# Minibinder design against an Acinetobacter HTH iclR-type protein

The target was an HTH iclR-type domain-containing protein from Acinetobacter, possibly a single domain of it. The binder was a 94-residue minibinder.

Target sequence: MNPNQKSVSNQVLAVGRTIGVLKFAVNETKPFQVSDVAKSVNDVNSFTVLRYIKTLIELGYIEKTTCFKYQATSLAKELINVSH

Starting binder sequence: SRLIRAVRKMLWSVEDYIAGEIDVKQLKKDYKEFKRVVKKVRKSRKEKRLIKAIIRILDKMIDKIEEGTINGNQLVLFHDKPANILEKLVKLAQ

A model of the two together, with the target as the first chain:
Amino acid sequence: MNPNQKSVSNQVLAVGRTIGVLKFAVNETKPFQVSDVAKSVNDVNSFTVLRYIKTLIELGYIEKTTCFKYQATSLAKELINVSH
Amino acid sequence: SRLIRAVRKMLWSVEDYIAGEIDVKQLKKDYKEFKRVVKKVRKSRKEKRLIKAIIRILDKMIDKIEEGTINGNQLVLFHDKPANILEKLVKLAQ
């Protein structure tokens, strides 16, 4: 642990940030860009945001459009919004 | 279209660079190939303007990377702006 790190009780910040990206994606009604997510997810640079998006694509929760924008899949919407 | 495929391939390379999967040497190689390909493709006046705009953005990106003056938020904009231009190129092809 870096001596310059702030005191944080949650040491698995990437999980929380990835879930934040997923929640953002599910709440969007239009395809979004990495910069849109970076504005929403505090304390995360755009390099990290893109890695979280790529991970969620691999897991089947986000998909890339033909113009390098992203959107939540139906799997993600079902996971987050349990309302049928 | 060959223009759309070339732009997509180039933007994929930019994403790989942002993600740390390739270095600037490989990014520049891919950019040289992109410029070589799009120069050879017949373009309408509108398509020429859009490709020129993409090239201007990517030239600046390379310059800032080499200067060490770019942050992550700026780097993503160098990807996102050409992606918006790609969307316009796709609409022209319809």

The target site comprised a helical surface, including V34, S35, L50 and K54, strands carrying K64, F68, K69 and Y70, and neighbouring loops. The binder faced it with helices 1 and 4. All structures and binding changes were computed, and none was checked by measurement.

Each variant was compared with the parent sequence, the best design at that point. Mutated residues are always the binder's, and the residues they touch are the target's.

1. I18->F/L86->A. In the starting design, I18 lay against target F47 and L50, and L86 against C67 and F68. Regarding the target, this variant was predicted to be about as good a binder as the parent sequence, which was retained. F18 touched only F47, and A86 had no consistent partner. The larger ring may have compensated for the shortened leucine.

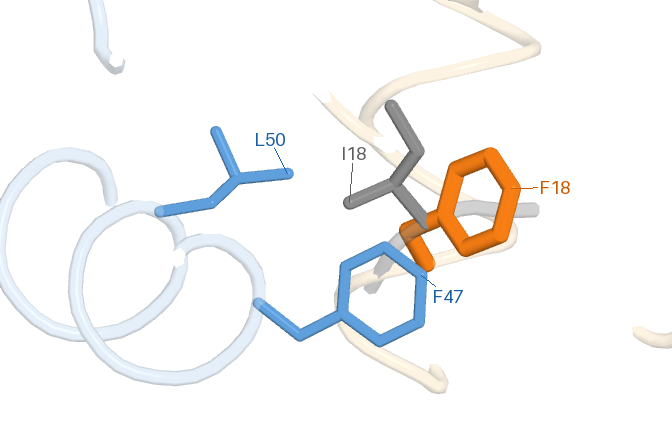
I18->F near target F47 and L50, with the old side chain gray, the new one orange and target residues blue. Throughout, dashed lines are the polar contacts of just the one model drawn; the text goes by what most predictions agree on, which may be fewer bonds.

2. L75->Y/E87->D. L75 rested on target F47, while E87 touched C67 and formed a salt bridge with K69. Put simply, the pair was predicted to make the binder stick less tightly, and it was dropped. No reliable binding arrangement emerged. Aspartate may have been too short to reach K69, or tyrosine too bulky beside F47.

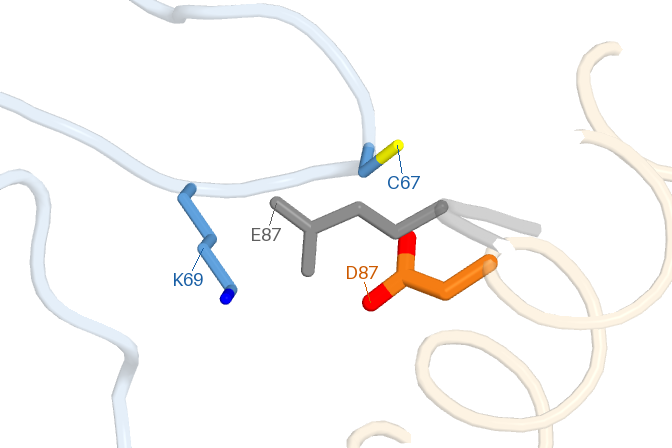
E87->D with target C67 and K69.

3. W12->F/E15->F. W12 covered target K64 and F68. E15 touched L50 and F68, formed a salt bridge with K64 and hydrogen-bonded to Y70. According to the structural model, these mutations decreased binding, so the parent sequence stayed. The variant could not be placed with confidence. Phenylalanine at 15 could supply neither polar bond, a plausible cost.

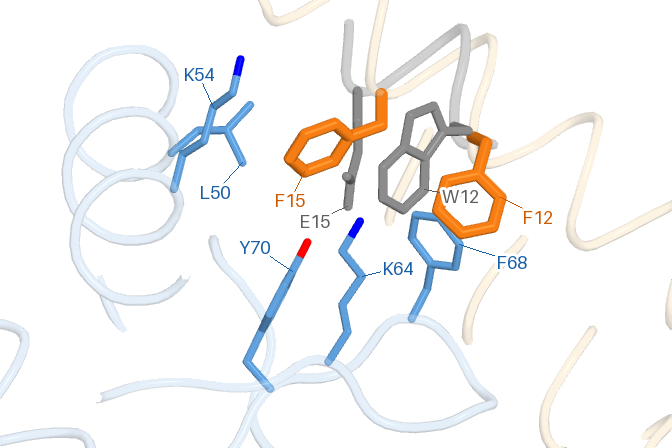
E15->F and W12->F with target L50, K54, K64, F68 and Y70.

4. A19->L/N84->Q. The backbone of A19 hydrogen-bonded to target R51, and N84 bonded to Q33 and K69. With these mutations, the binder's predicted grip stayed about as it was, and neither was adopted. L19 kept the backbone bond and reached L50, while Q84 held Q33 but not K69. Binder L86 also slipped off F68, so gains and losses may have cancelled.

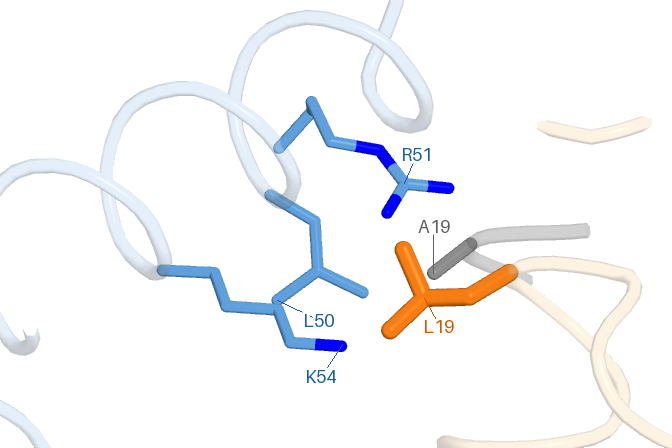
A19->L with target L50, R51 and K54.

5. W12->E/E15->Q. W12 lay over target K64 and F68, and E15 engaged L50, K64, F68 and Y70. This variant was a better predicted binder and became the parent sequence. E12 took over the K64 salt bridge while still touching F68. Q15 kept F68 and the Y70 hydrogen bond, and binder A83 gained contact with F68. Position 12 may have been the better place for an acid facing the lysine, although neither mutation was tried alone.

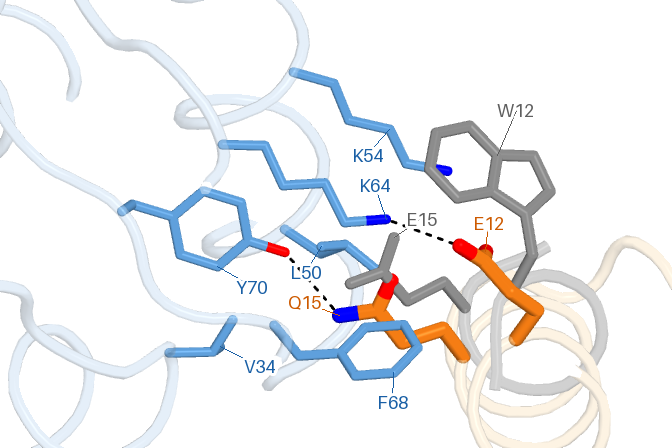
E15->Q and W12->E with target V34, L50, K54, K64, F68 and Y70.

6. I18->T/N84->Q. In the new parent sequence, I18 leaned on target F47 and N84 hydrogen-bonded to Q33. In short, the binder was expected to stick far less tightly, and the pair was discarded. Its position on the target was uncertain. Because N84->Q had been tolerated in variant 4, suspicion fell on placing a small, polar threonine beside a hydrophobic surface.

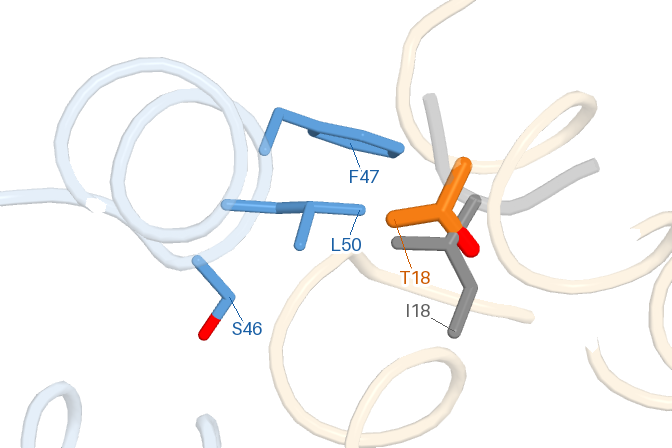
I18->T with target S46, F47 and L50.

7. L11->W/N84->T. L11 sat against target F68, and N84 bonded to Q33. The structural model indicated a large decrease in binding, and the variant was set aside. It yielded no trustworthy complex. Tryptophan may have crowded F68, or the shorter threonine may have missed Q33.

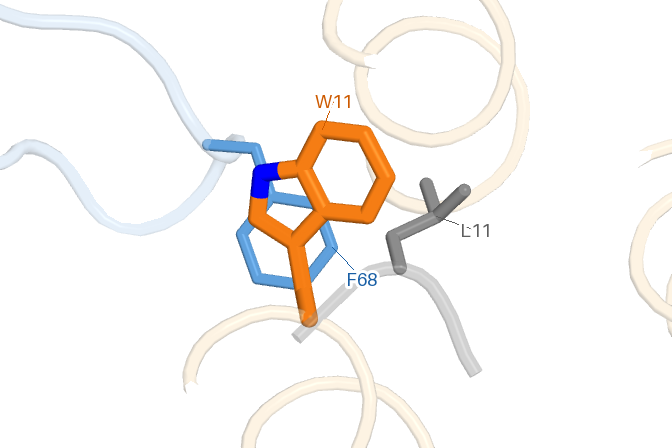
L11->W with target F68.

8. L77->E/L86->A. L77 only grazed target S35, whereas L86 contacted C67 and F68. These changes greatly loosened the predicted grip and were not kept. E77 found no stable partner, and A86 touched only F68. Binder E12, Q15 and H79 all lost F68, despite new polar bonds to K64 and K54. L86->A had been tolerated in variant 1, on a different background, so the charge at 77 may have disturbed the binder's own packing.

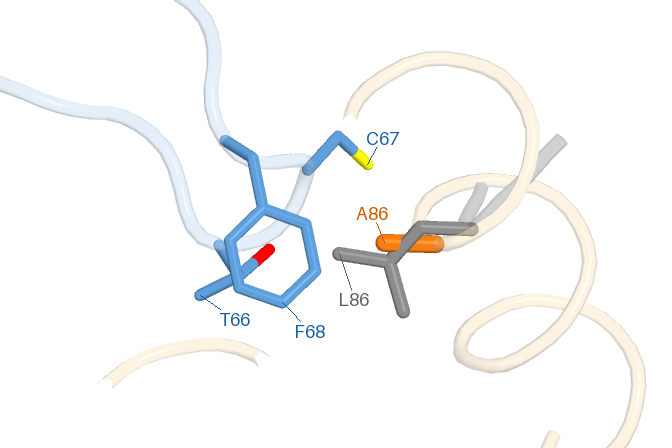
L86->A with target T66, C67 and F68.

9. I18->V/L86->I. I18 contacted target F47, and L86 lay across C67 and F68. The variant was predicted to be a far worse binder than the parent sequence, which stood. No dependable docking was found. Both substitutions were conservative, but valine is shorter and isoleucine branches nearer the backbone, so either could have spoiled a close fit.

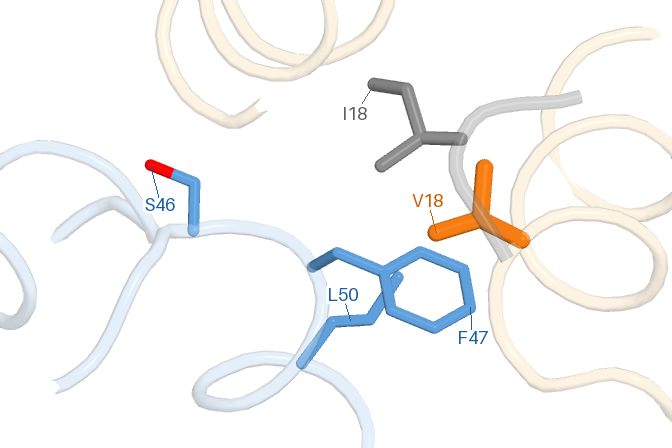
I18->V with target S46, F47 and L50.

10. N73->D/V76->A. N73 brushed target A38, V44 and S46, while V76 nestled against V34, S35 and S46. Put simply, the modelled binder stuck less tightly, and the pair was rejected. D73 hydrogen-bonded to the backbone and side chain of S46, but A76 scarcely reached V34 and S46. The new bonds apparently did not repay the lost packing.

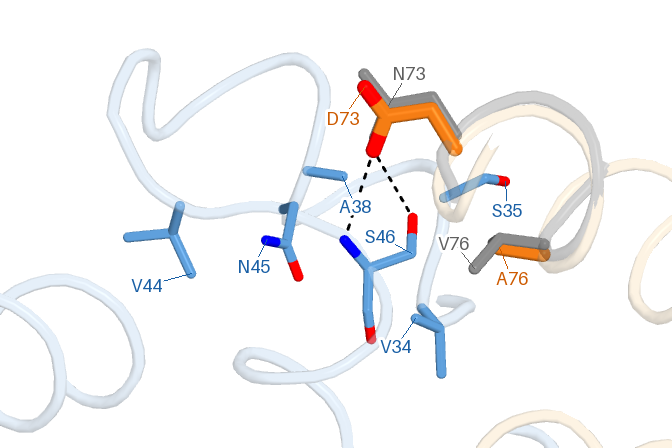
N73->D and V76->A with target V34, S35, A38, V44, N45 and S46.

11. A19->Q/V76->L. A19 made only marginal contact with target F47, L50 and K54, and V76 touched V34, S35 and S46. According to the model, the mutations increased binding, and both entered the parent sequence. Q19 lay along L50 and K54 and hydrogen-bonded to K54. L76 kept the valine's partners and added V49, while binder Q15 gained L50 and V90 gained C67. Both longer side chains probably filled unused space.

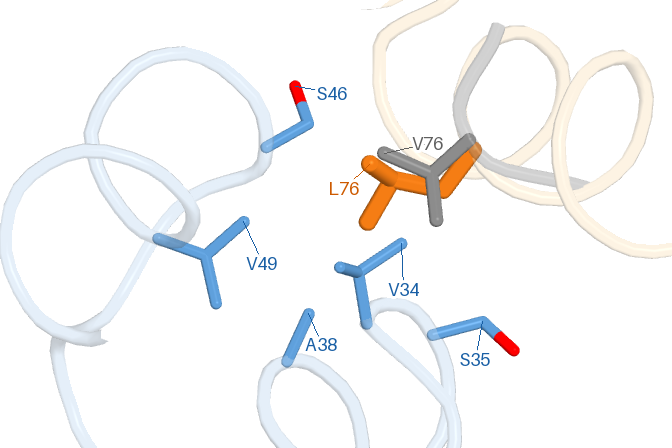
V76->L with target V34, S35, A38, S46 and V49.

12. I18->V/D80->V. I18 now rested on target L50. D80 touched Q33, bonded to it through its own backbone, and hydrogen-bonded to the backbone and side chain of S35. After these mutations the computed grip was much looser, and the parent sequence was kept. The binding mode was unresolved. Valine could not reproduce the aspartate's side-chain bonds, and shortening I18 may have added to the loss.

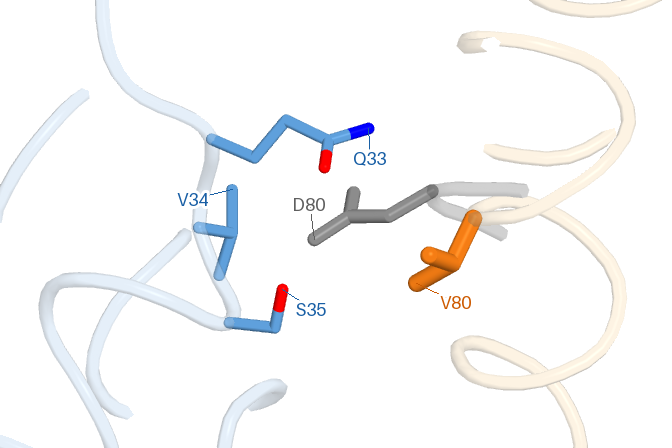
D80->V with target Q33, V34 and S35.

13. R8->I/Q15->M. R8 lay against target F68, and Q15 touched L50 and F68 and hydrogen-bonded to Y70. For this target, the variant was a worse predicted binder and went no further. I8 hardly reached F68, and M15 retained only L50. The salt bridge from binder E12 to K64 also disappeared. As in variant 3, removing the polar group that met Y70 was a likely contributor.

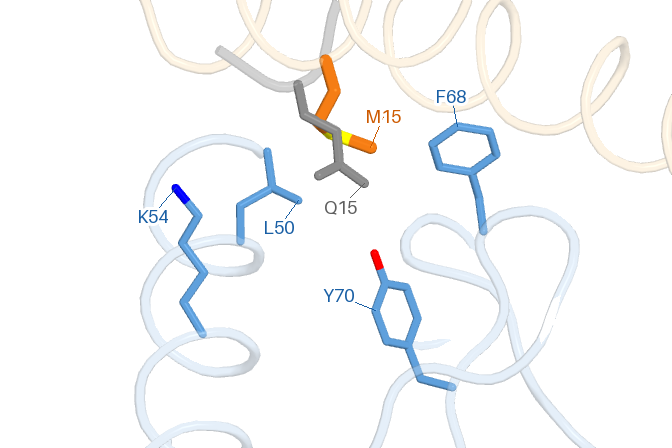
Q15->M with target L50, K54, F68 and Y70.

14. N73->M/L76->V. N73 just skimmed target S46, and L76 contacted V34, S35, S46 and V49. Simply put, the binder was expected to stick about as before, so the parent sequence was unchanged. M73 reached A38 and K39, but V76 held only V34 and S35. A gain at 73 may have offset a loss at 76.

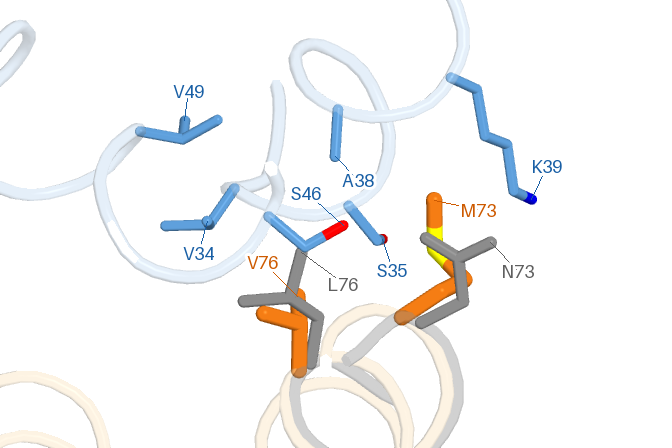
L76->V and N73->M with target V34, S35, A38, K39, S46 and V49.

15. R8->Q/N73->M. R8 touched target F68, and N73 had only slight contact with S46. The structural model showed increased binding, and this variant became the parent sequence. Q8 kept F68 and hydrogen-bonded to the T66 backbone, while M73 lay against A38 and the aliphatic stem of K39. Binder N84 regained K69, though A83 lost F68. With L76 in place, the methionine's added packing may have become a net gain, but Q8 could also have contributed.

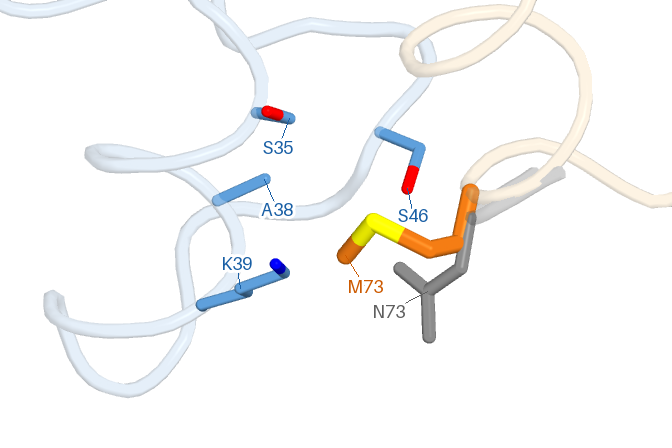
N73->M with target S35, A38, K39 and S46.

16. L11->F/A83->F. L11 abutted target F68, and A83 lightly touched Q33, C67 and F68. These substitutions sharply loosened the modelled grip and were not carried forward. No convincing complex was obtained. The added rings may have overfilled the space around F68.

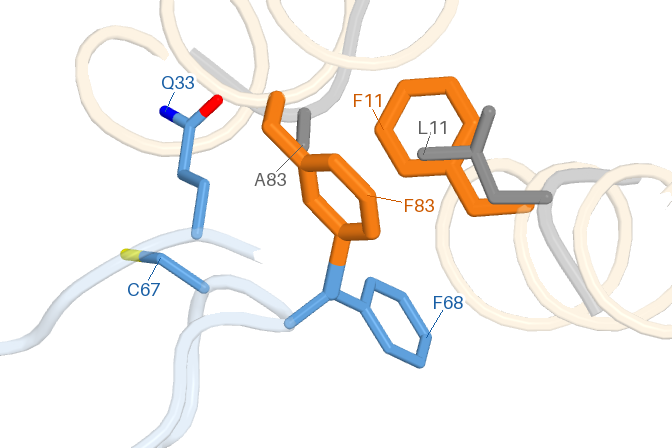
A83->F and L11->F with target Q33, C67 and F68.

17. L11->F/H79->A. L11 and H79 both pressed against target F68. The variant was predicted to be a far worse binder, leaving the parent sequence in place. Its placement was again unreliable. Every variant with an aromatic residue at 11 had fared badly, suggesting a size limit, although losing the histidine's contact could also have mattered.

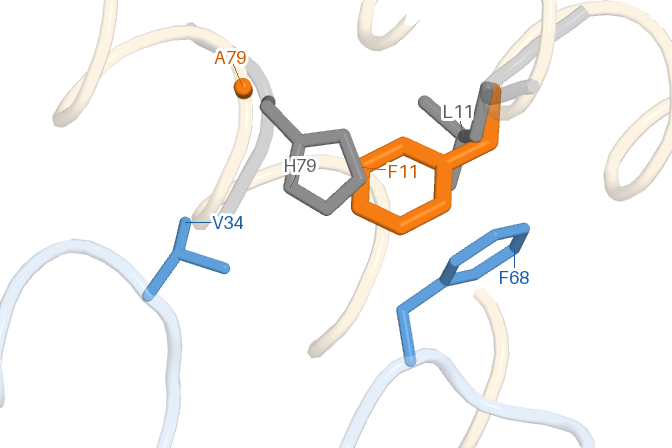
L11->F and H79->A with target V34 and F68, the variant laid onto the earlier design's pose.

18. G72->R/L76->V. G72 sat at the fringe of target S46 and F47, and L76 touched V34, S35, S46 and V49. Put simply, the pair was predicted to make the binder stick less tightly, and it was not adopted. R72 only brushed N45, S46 and F47, while V76 lost V49 and binder M73 lost K39. The arginine seemingly offered little to offset the smaller side chain at 76.

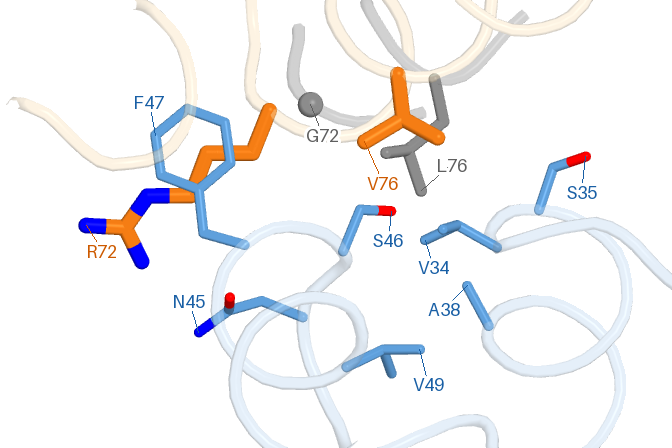
L76->V and G72->R with target V34, S35, A38, N45, S46, F47 and V49.

The best design was variant 15, carrying R8->Q/W12->E/E15->Q/A19->Q/N73->M/V76->L. It was predicted to bind far better than the starting design, with a confidently modelled interface.

Final binder sequence: SRLIRAVQKMLESVQDYIQGEIDVKQLKKDYKEFKRVVKKVRKSRKEKRLIKAIIRILDKMIDKIEEGTINGMQLLLFHDKPANILEKLVKLAQ

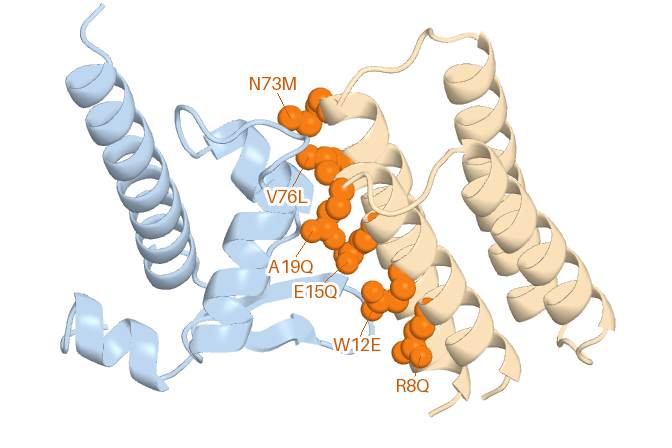
The final complex, with the target pale blue, the binder pale orange and side chains that differ from the start as orange spheres.

Because mutations came in pairs, preferences at single positions remained inferences. The predictions favored a snug surround for target F68, formed by binder Q8, L11, E12, Q15, H79 and L86. On helix 1, they favored an acid at 12 for target K64 and glutamines at 8, 15 and 19 for the T66 backbone, Y70 and K54. Position 18, beside target F47 and L50, suited a hydrophobic residue at least as large as isoleucine.

On helix 4, the predictions favored methionine at 73 for target A38 and K39, and leucine at 76 to reach V49. They also supported keeping binder D80 for target Q33 and S35, an amide at 84 for Q33, and E87 for K69. The changes to avoid, on these predictions, were aromatic residues at 11 or 83, nonpolar ones at 15 or 80, a charge at 77, and smaller side chains at 18, 76 or 79.